Side-chain changes in a minibinder against a GYD domain-containing protein

The surface this binder covers is mostly an alanine-rich helix of the target, flanked by the end of a second helix and a stretch of strand. The target is a GYD domain-containing protein from an Anaerolineae bacterium, possibly just one domain of it, and the binder has 66 residues, with two helices and a tail. All structures and binding effects here are computed estimates, not measurements.

Target: MTRYFVQGTYTAEGVKRLIKDGGSGRQESASQLFAAAGGSLECLYFSSVGPSYYIIIDMPDKESAMAIAATGVVNGTITVDQVVELLTPVEMDEAIKKTPLYHSLEK

Starting binder: SLSEEEKKERREGKKALRELGEELVEIIEEVEEDPDGDEEQFRKAFEKFKKKNKKKFKKVPKVYLN

A model of the two together, with the target as the first chain:
Amino acid sequence: MTRYFVQGTYTAEGVKRLIKDGGSGRQESASQLFAAAGGSLECLYFSSVGPSYYIIIDMPDKESAMAIAATGVVNGTITVDQVVELLTPVEMDEAIKKTPLYHSLEK
Amino acid sequence: SLSEEEKKERREGKKALRELGEELVEIIEEVEEDPDGDEEQFRKAFEKFKKKNKKKFKKVPKVYLN
């Protein structure tokens, strides 16, 4: 399981659907879809000043995260502006130990 | 600003993302329309979809770089 941050924007059509379904309705439908793909929705936030959305998801791989987000692009409801793999501080410590530069500095 | 090569990579990545999304929407609709459709059926179709499209997925990461 890998954690991803996804940031994007609602289209005009997407905003119409968001108003109809509500933020909590969108969260429920997104949670179901990510779960069906073998992941989970950790959190969903909306910008207070614009049509942006922000999610953190746990997915088996980046391909799964991208594919699920792409359904919203195709339906004309969102764009996907950024997908970033995230590390916890502990995971970052482990990643640092694996870099060639880190191993050089240890010696 | 973006170079011409970076602009081309973004266009190709956006096209790949749309094509992947179109295929996946069809899979979702097929499972939802199937009276016997369930999460396991979707999951199997989703895994096949990912394997089928490995090359196309490689194009997508370049769309999200700033």

Each variant alters the binder and is compared with the working design, the best one up to that point.

1. L24H/E39D changes both helices. L24 lies against target A67, I68 and T71, and E39 against target A36. The predicted takeaway: binding deteriorates sharply. The model cannot place this variant reliably. A polar histidine may suit that largely nonpolar patch poorly, but the two changes can't be separated. Both are dropped.

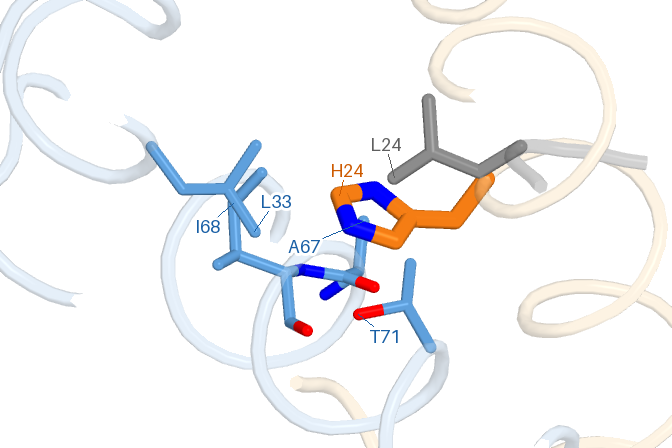
L24H, overlaid on the earlier pose, near target L33, A67, I68 and T71, with the old side chain gray, the new one orange and target residues blue. Throughout, dashed lines are the polar contacts of just the one model drawn; the discussion ignores those that don't recur across predictions.

2. F42Y adds a hydroxyl to a second-helix ring that touches target A36 and A37. With it, the complex is expected to be much less stable. No dependable binding arrangement emerges, perhaps because alanine side chains offer the hydroxyl no hydrogen-bond partner. F42 stays.

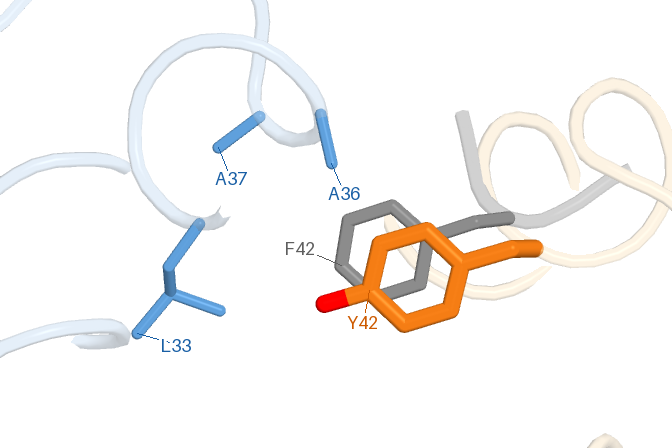
F42Y beside target L33, A36 and A37.

3. F49Y makes the same substitution further along that helix, where F49 rests on target A67. Swapping it in gives a stronger predicted binder. Tyrosine still touches A67 and gains no new partner, so the contacts don't explain the improvement. F49Y enters the working design.

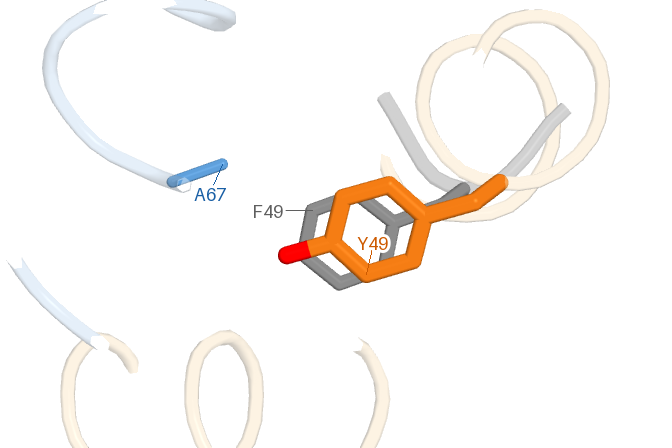
F49Y beside target A67.

4. L17F/R18Y puts two aromatics in the first helix, where L17 contacts target A70 and R18 only grazes target V74. Relative to the working design, the pair strengthens the modelled association. F17 keeps A70, and both rings reach target V73. Covering more nonpolar surface probably helps, though neither change can be credited alone. Both are carried forward.

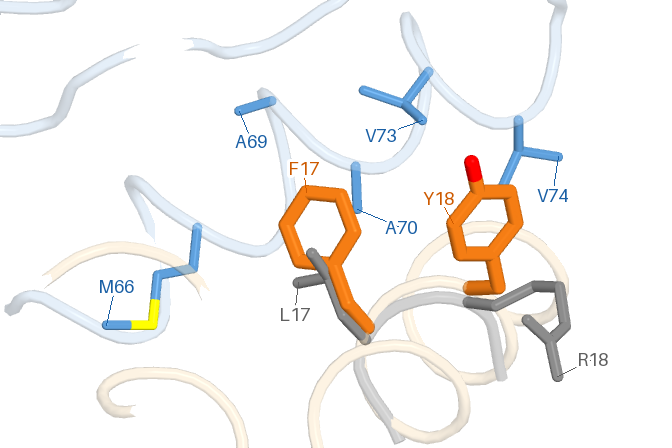
L17F/R18Y with target M66, A69, A70, V73 and V74.

5. F46A removes a second-helix ring that spans target A37, S64 and A67. This greatly weakens predicted binding. Alanine makes no lasting contact. Binder V25 picks up target V74, but binder R43 loses a hydrogen bond to the target A36 backbone, and binder K50 no longer nestles against target S64. The ring likely fills the space between the two target helices, and it stays.

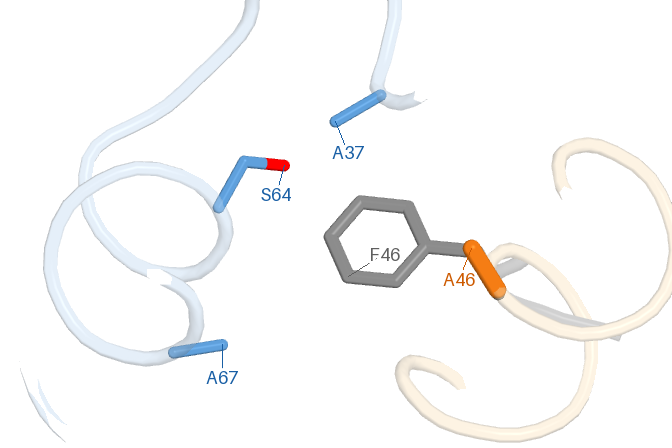
F46A with target A37, S64 and A67.

6. L65E puts a charge in the tail, where L65 only brushes target K62 and V83. The variant's predicted grip neither tightens nor loosens appreciably. Glutamate forms a salt bridge with K62, but such pairs often gain little at an exposed edge, where water competes. L65 is kept.

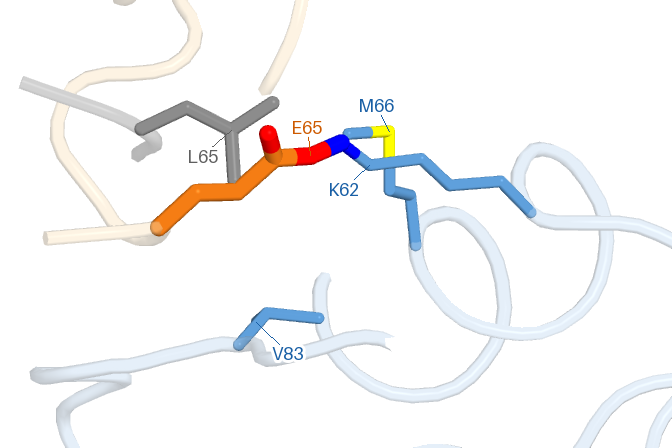
L65E near target K62, M66 and V83.

7. F46N/Y49E replaces two second-helix rings with polar side chains. F46 covers target A37, S64 and A67, and Y49 also meets A67. The computed result is that binding deteriorates badly. The model finds no trustworthy placement. Losing the F46 ring could be enough, given variant 5, so the effect of Y49E remains unknown. Neither change is kept.

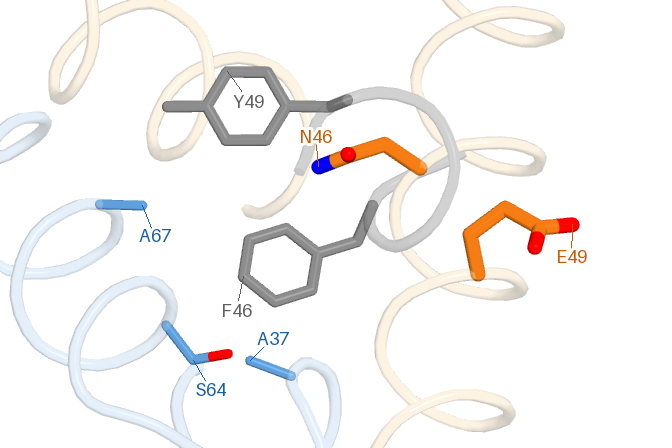
F46N/Y49E, overlaid on the earlier pose, with target A37, S64 and A67.

8. L24S places a small polar residue where leucine meets target A67, I68 and T71. If the binder acquires it, the complex is predicted to be far less stable. Again the binder has no reliable position, and this time a single change is responsible. Serine presumably leaves the patch unfilled. L24 stays.

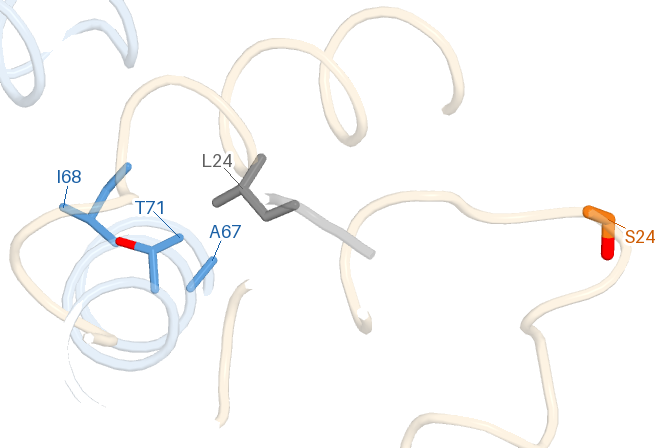
L24S, overlaid on the earlier pose, with target A67, I68 and T71.

9. L24F offers a larger hydrophobic side chain to the same target residues, A67, I68 and T71. Swapping it in is expected to make a much weaker binder. The ring touches all three, but contacts slip elsewhere: the hydrogen bond from binder R43 to the target A36 backbone, binder K50 against target S64, and binder F57 against target A67. The extra bulk may wedge the second helix away, suggesting that shape matters here as well as hydrophobicity. Leucine is retained.

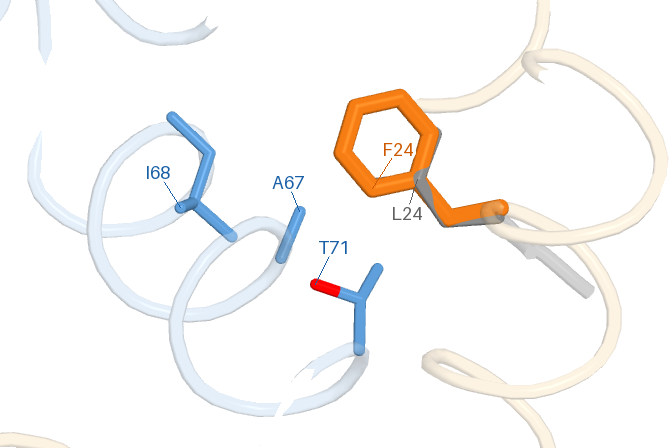
L24F against target A67, I68 and T71.

10. L65N tries a neutral polar residue in the tail, in place of leucine's glancing contact with target K62 and V83. Compared with the working design, the modelled association is essentially unaltered. Asparagine skims target D81 and Q82, and binder K50 fits less closely against target S64. This position seems to contribute little at this stage, and the change is set aside.

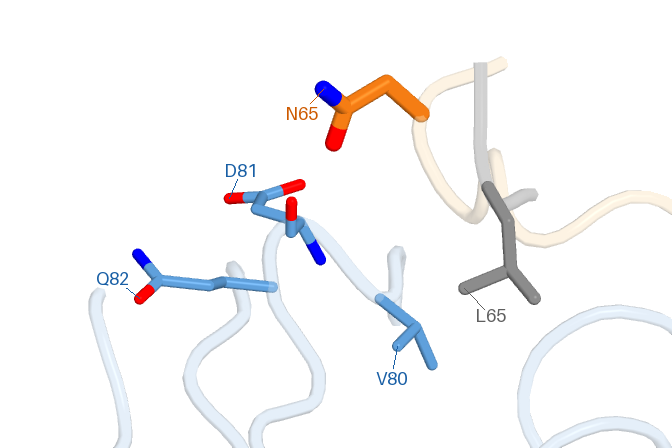
L65N near target V80, D81 and Q82, with the old binder overlaid on the new pose.

11. P61F replaces a proline at the end of the second helix that has no persistent target contact. It strengthens predicted binding by a large margin. The ring lies across target K62, E63 and M66, probably using the methionine and the carbon stretches of the two charged side chains. Binder F17 also gains target A69 and V80, while binder K50 shifts its packing from target S64 to E63. Binder E39 and F42 lose target A36 and A37, respectively. P61F joins the working design.

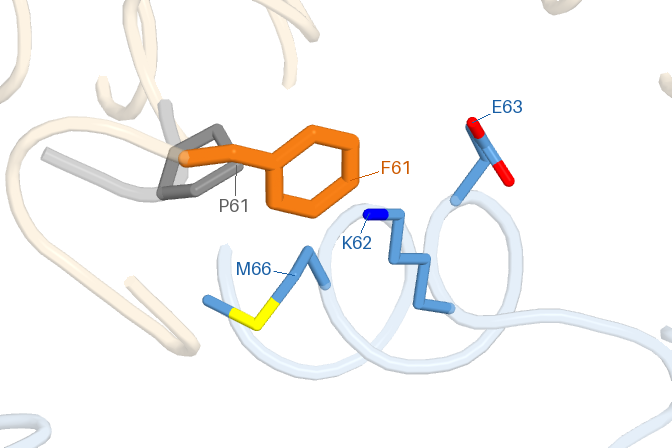
P61F with target K62, E63 and M66.

12. L24V/V60M shortens the residue facing target A67, I68 and T71 and lengthens one that touches target M66. The variant's computed grip loosens. Binder M60 still meets target M66, but V24 reaches only T71. Among other shifts, binder E39 and F42 regain their alanine contacts, while binder F17 loses target A69 and binder Y49 loses target A67. An undersized valine would fit the other results at position 24, though V60M may contribute. Both are dropped.

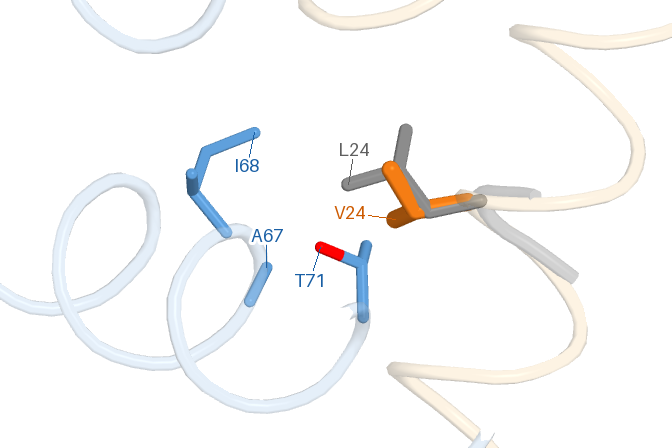
The L24V change with target A67, I68 and T71.

13. R43Q removes a positive charge from a second-helix residue resting on target A37. The upshot in the model: binding holds steady. Glutamine makes only a faint contact with target A36, so arginine's side chain appears dispensable here. With nothing gained, R43 remains.

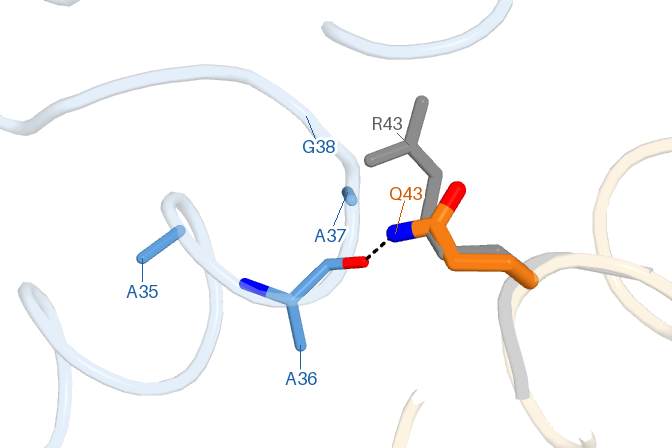
R43Q near target A35, A36, A37 and G38.

14. F61R exchanges the ring on target K62, E63 and M66 for a long, positive side chain. The resulting complex is predicted to be much less stable. Arginine finds no steady partner, even with target E63 nearby. Binder E39 and F42 recover their alanines, but binder F17 loses target A69, binder K50 loses E63, and binder Y64 loses a hydrogen bond to the target V80 backbone. The ring probably helps seat this whole end of the interface, and it is kept.

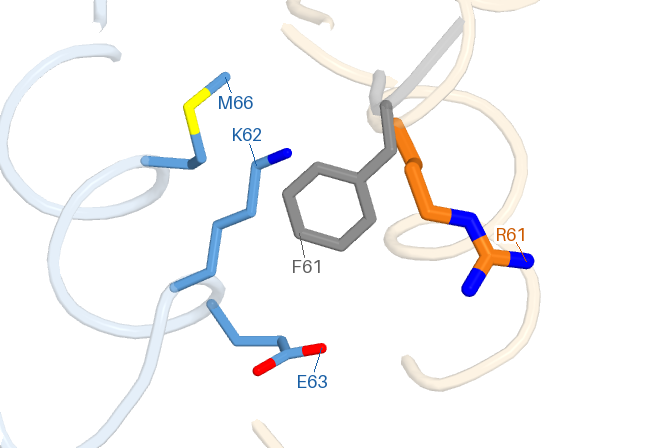
F61R near target K62, E63 and M66.

15. V25E introduces an acid into the first helix, where V25 touches target T71. Swapping it in leaves a roughly equal predicted binder. Glutamate maintains the T71 contact, plausibly through its carbon stem, with the charge facing water. Unlike neighbouring position 24, this one appears tolerant. The working design keeps V25.

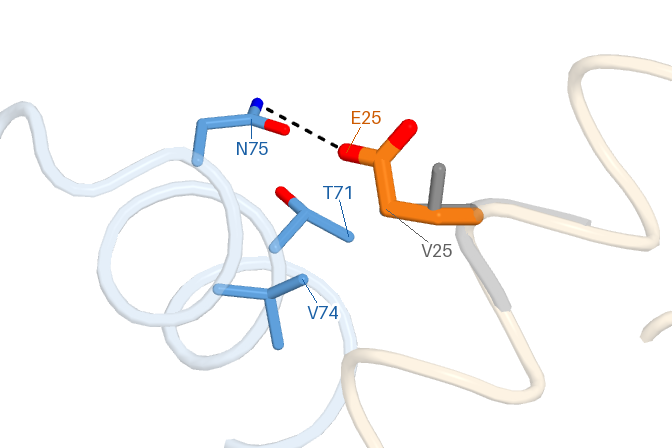
V25E with target T71, V74 and N75.

16. F61E puts a negative charge where the ring covers target K62, E63 and M66. Against the working design, it weakens the predicted association. Glutamate retains only K62, with which it forms a salt bridge. The binder's tail rearranges: Y64 and N66 form backbone hydrogen bonds with target V83, while Y64 loses its packing against target M66 and V83 and its bond to target V80. The salt bridge may explain why this costs less than arginine, but it doesn't seem to replace the ring's broad coverage. F61 stays.

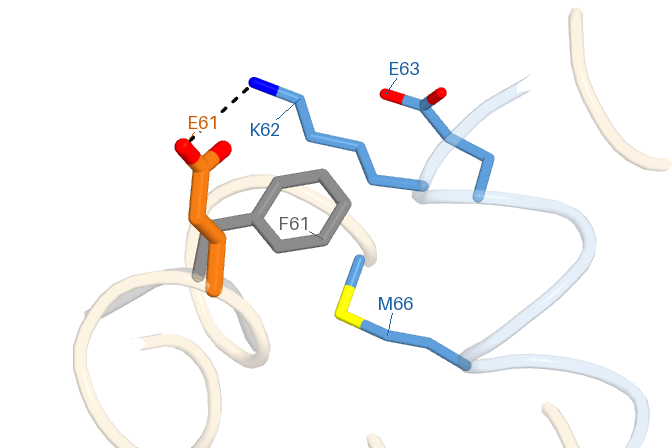
F61E with target K62, E63 and M66.

The best design overall comes from variant 11 and carries L17F/R18Y/F49Y/P61F. It is predicted to bind far better than the starting design, and its interface is modelled with confidence.

Final binder: SLSEEEKKERREGKKAFYELGEELVEIIEEVEEDPDGDEEQFRKAFEKYKKKNKKKFKKVFKVYLN

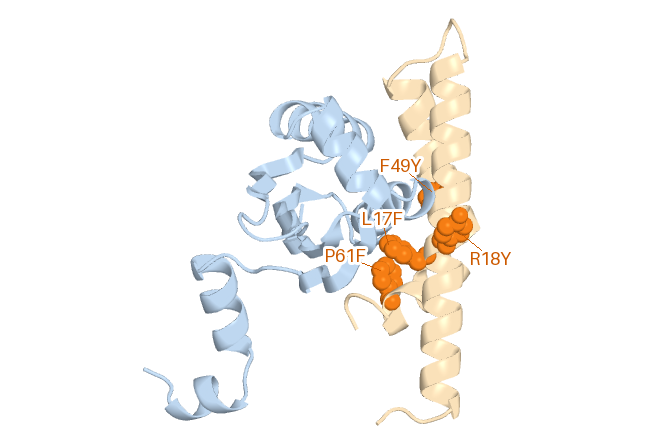
The final complex, with the target pale blue, the binder pale orange and side chains that differ from the start as orange spheres.

For this target, the predictions favor well-fitted hydrophobic side chains over its small surface residues. The core needs leucine at binder position 24, against target A67, I68 and T71, and phenylalanines at binder positions 42 and 46, by target A36 and A37. Aromatics extend the interface: binder F17 and Y18, tested only together, cover the target's A70, V73 and V74 region, binder Y49 sits on target A67, and binder F61 spans target K62, E63 and M66.

Binder K50 pairs with target D61, and binder F57, V60 and Y64 add contacts, but none was varied on its own. Binder positions 25, 43 and 65 accept polar substitutions without predicted gain, although L65 was tested only before P61F and touches more of the target in the final model. The predictions argue against a smaller, bulkier or polar residue at binder position 24, a hydroxyl on the ring at 42, losing the ring at 46, and trading the ring at 61 for either charge.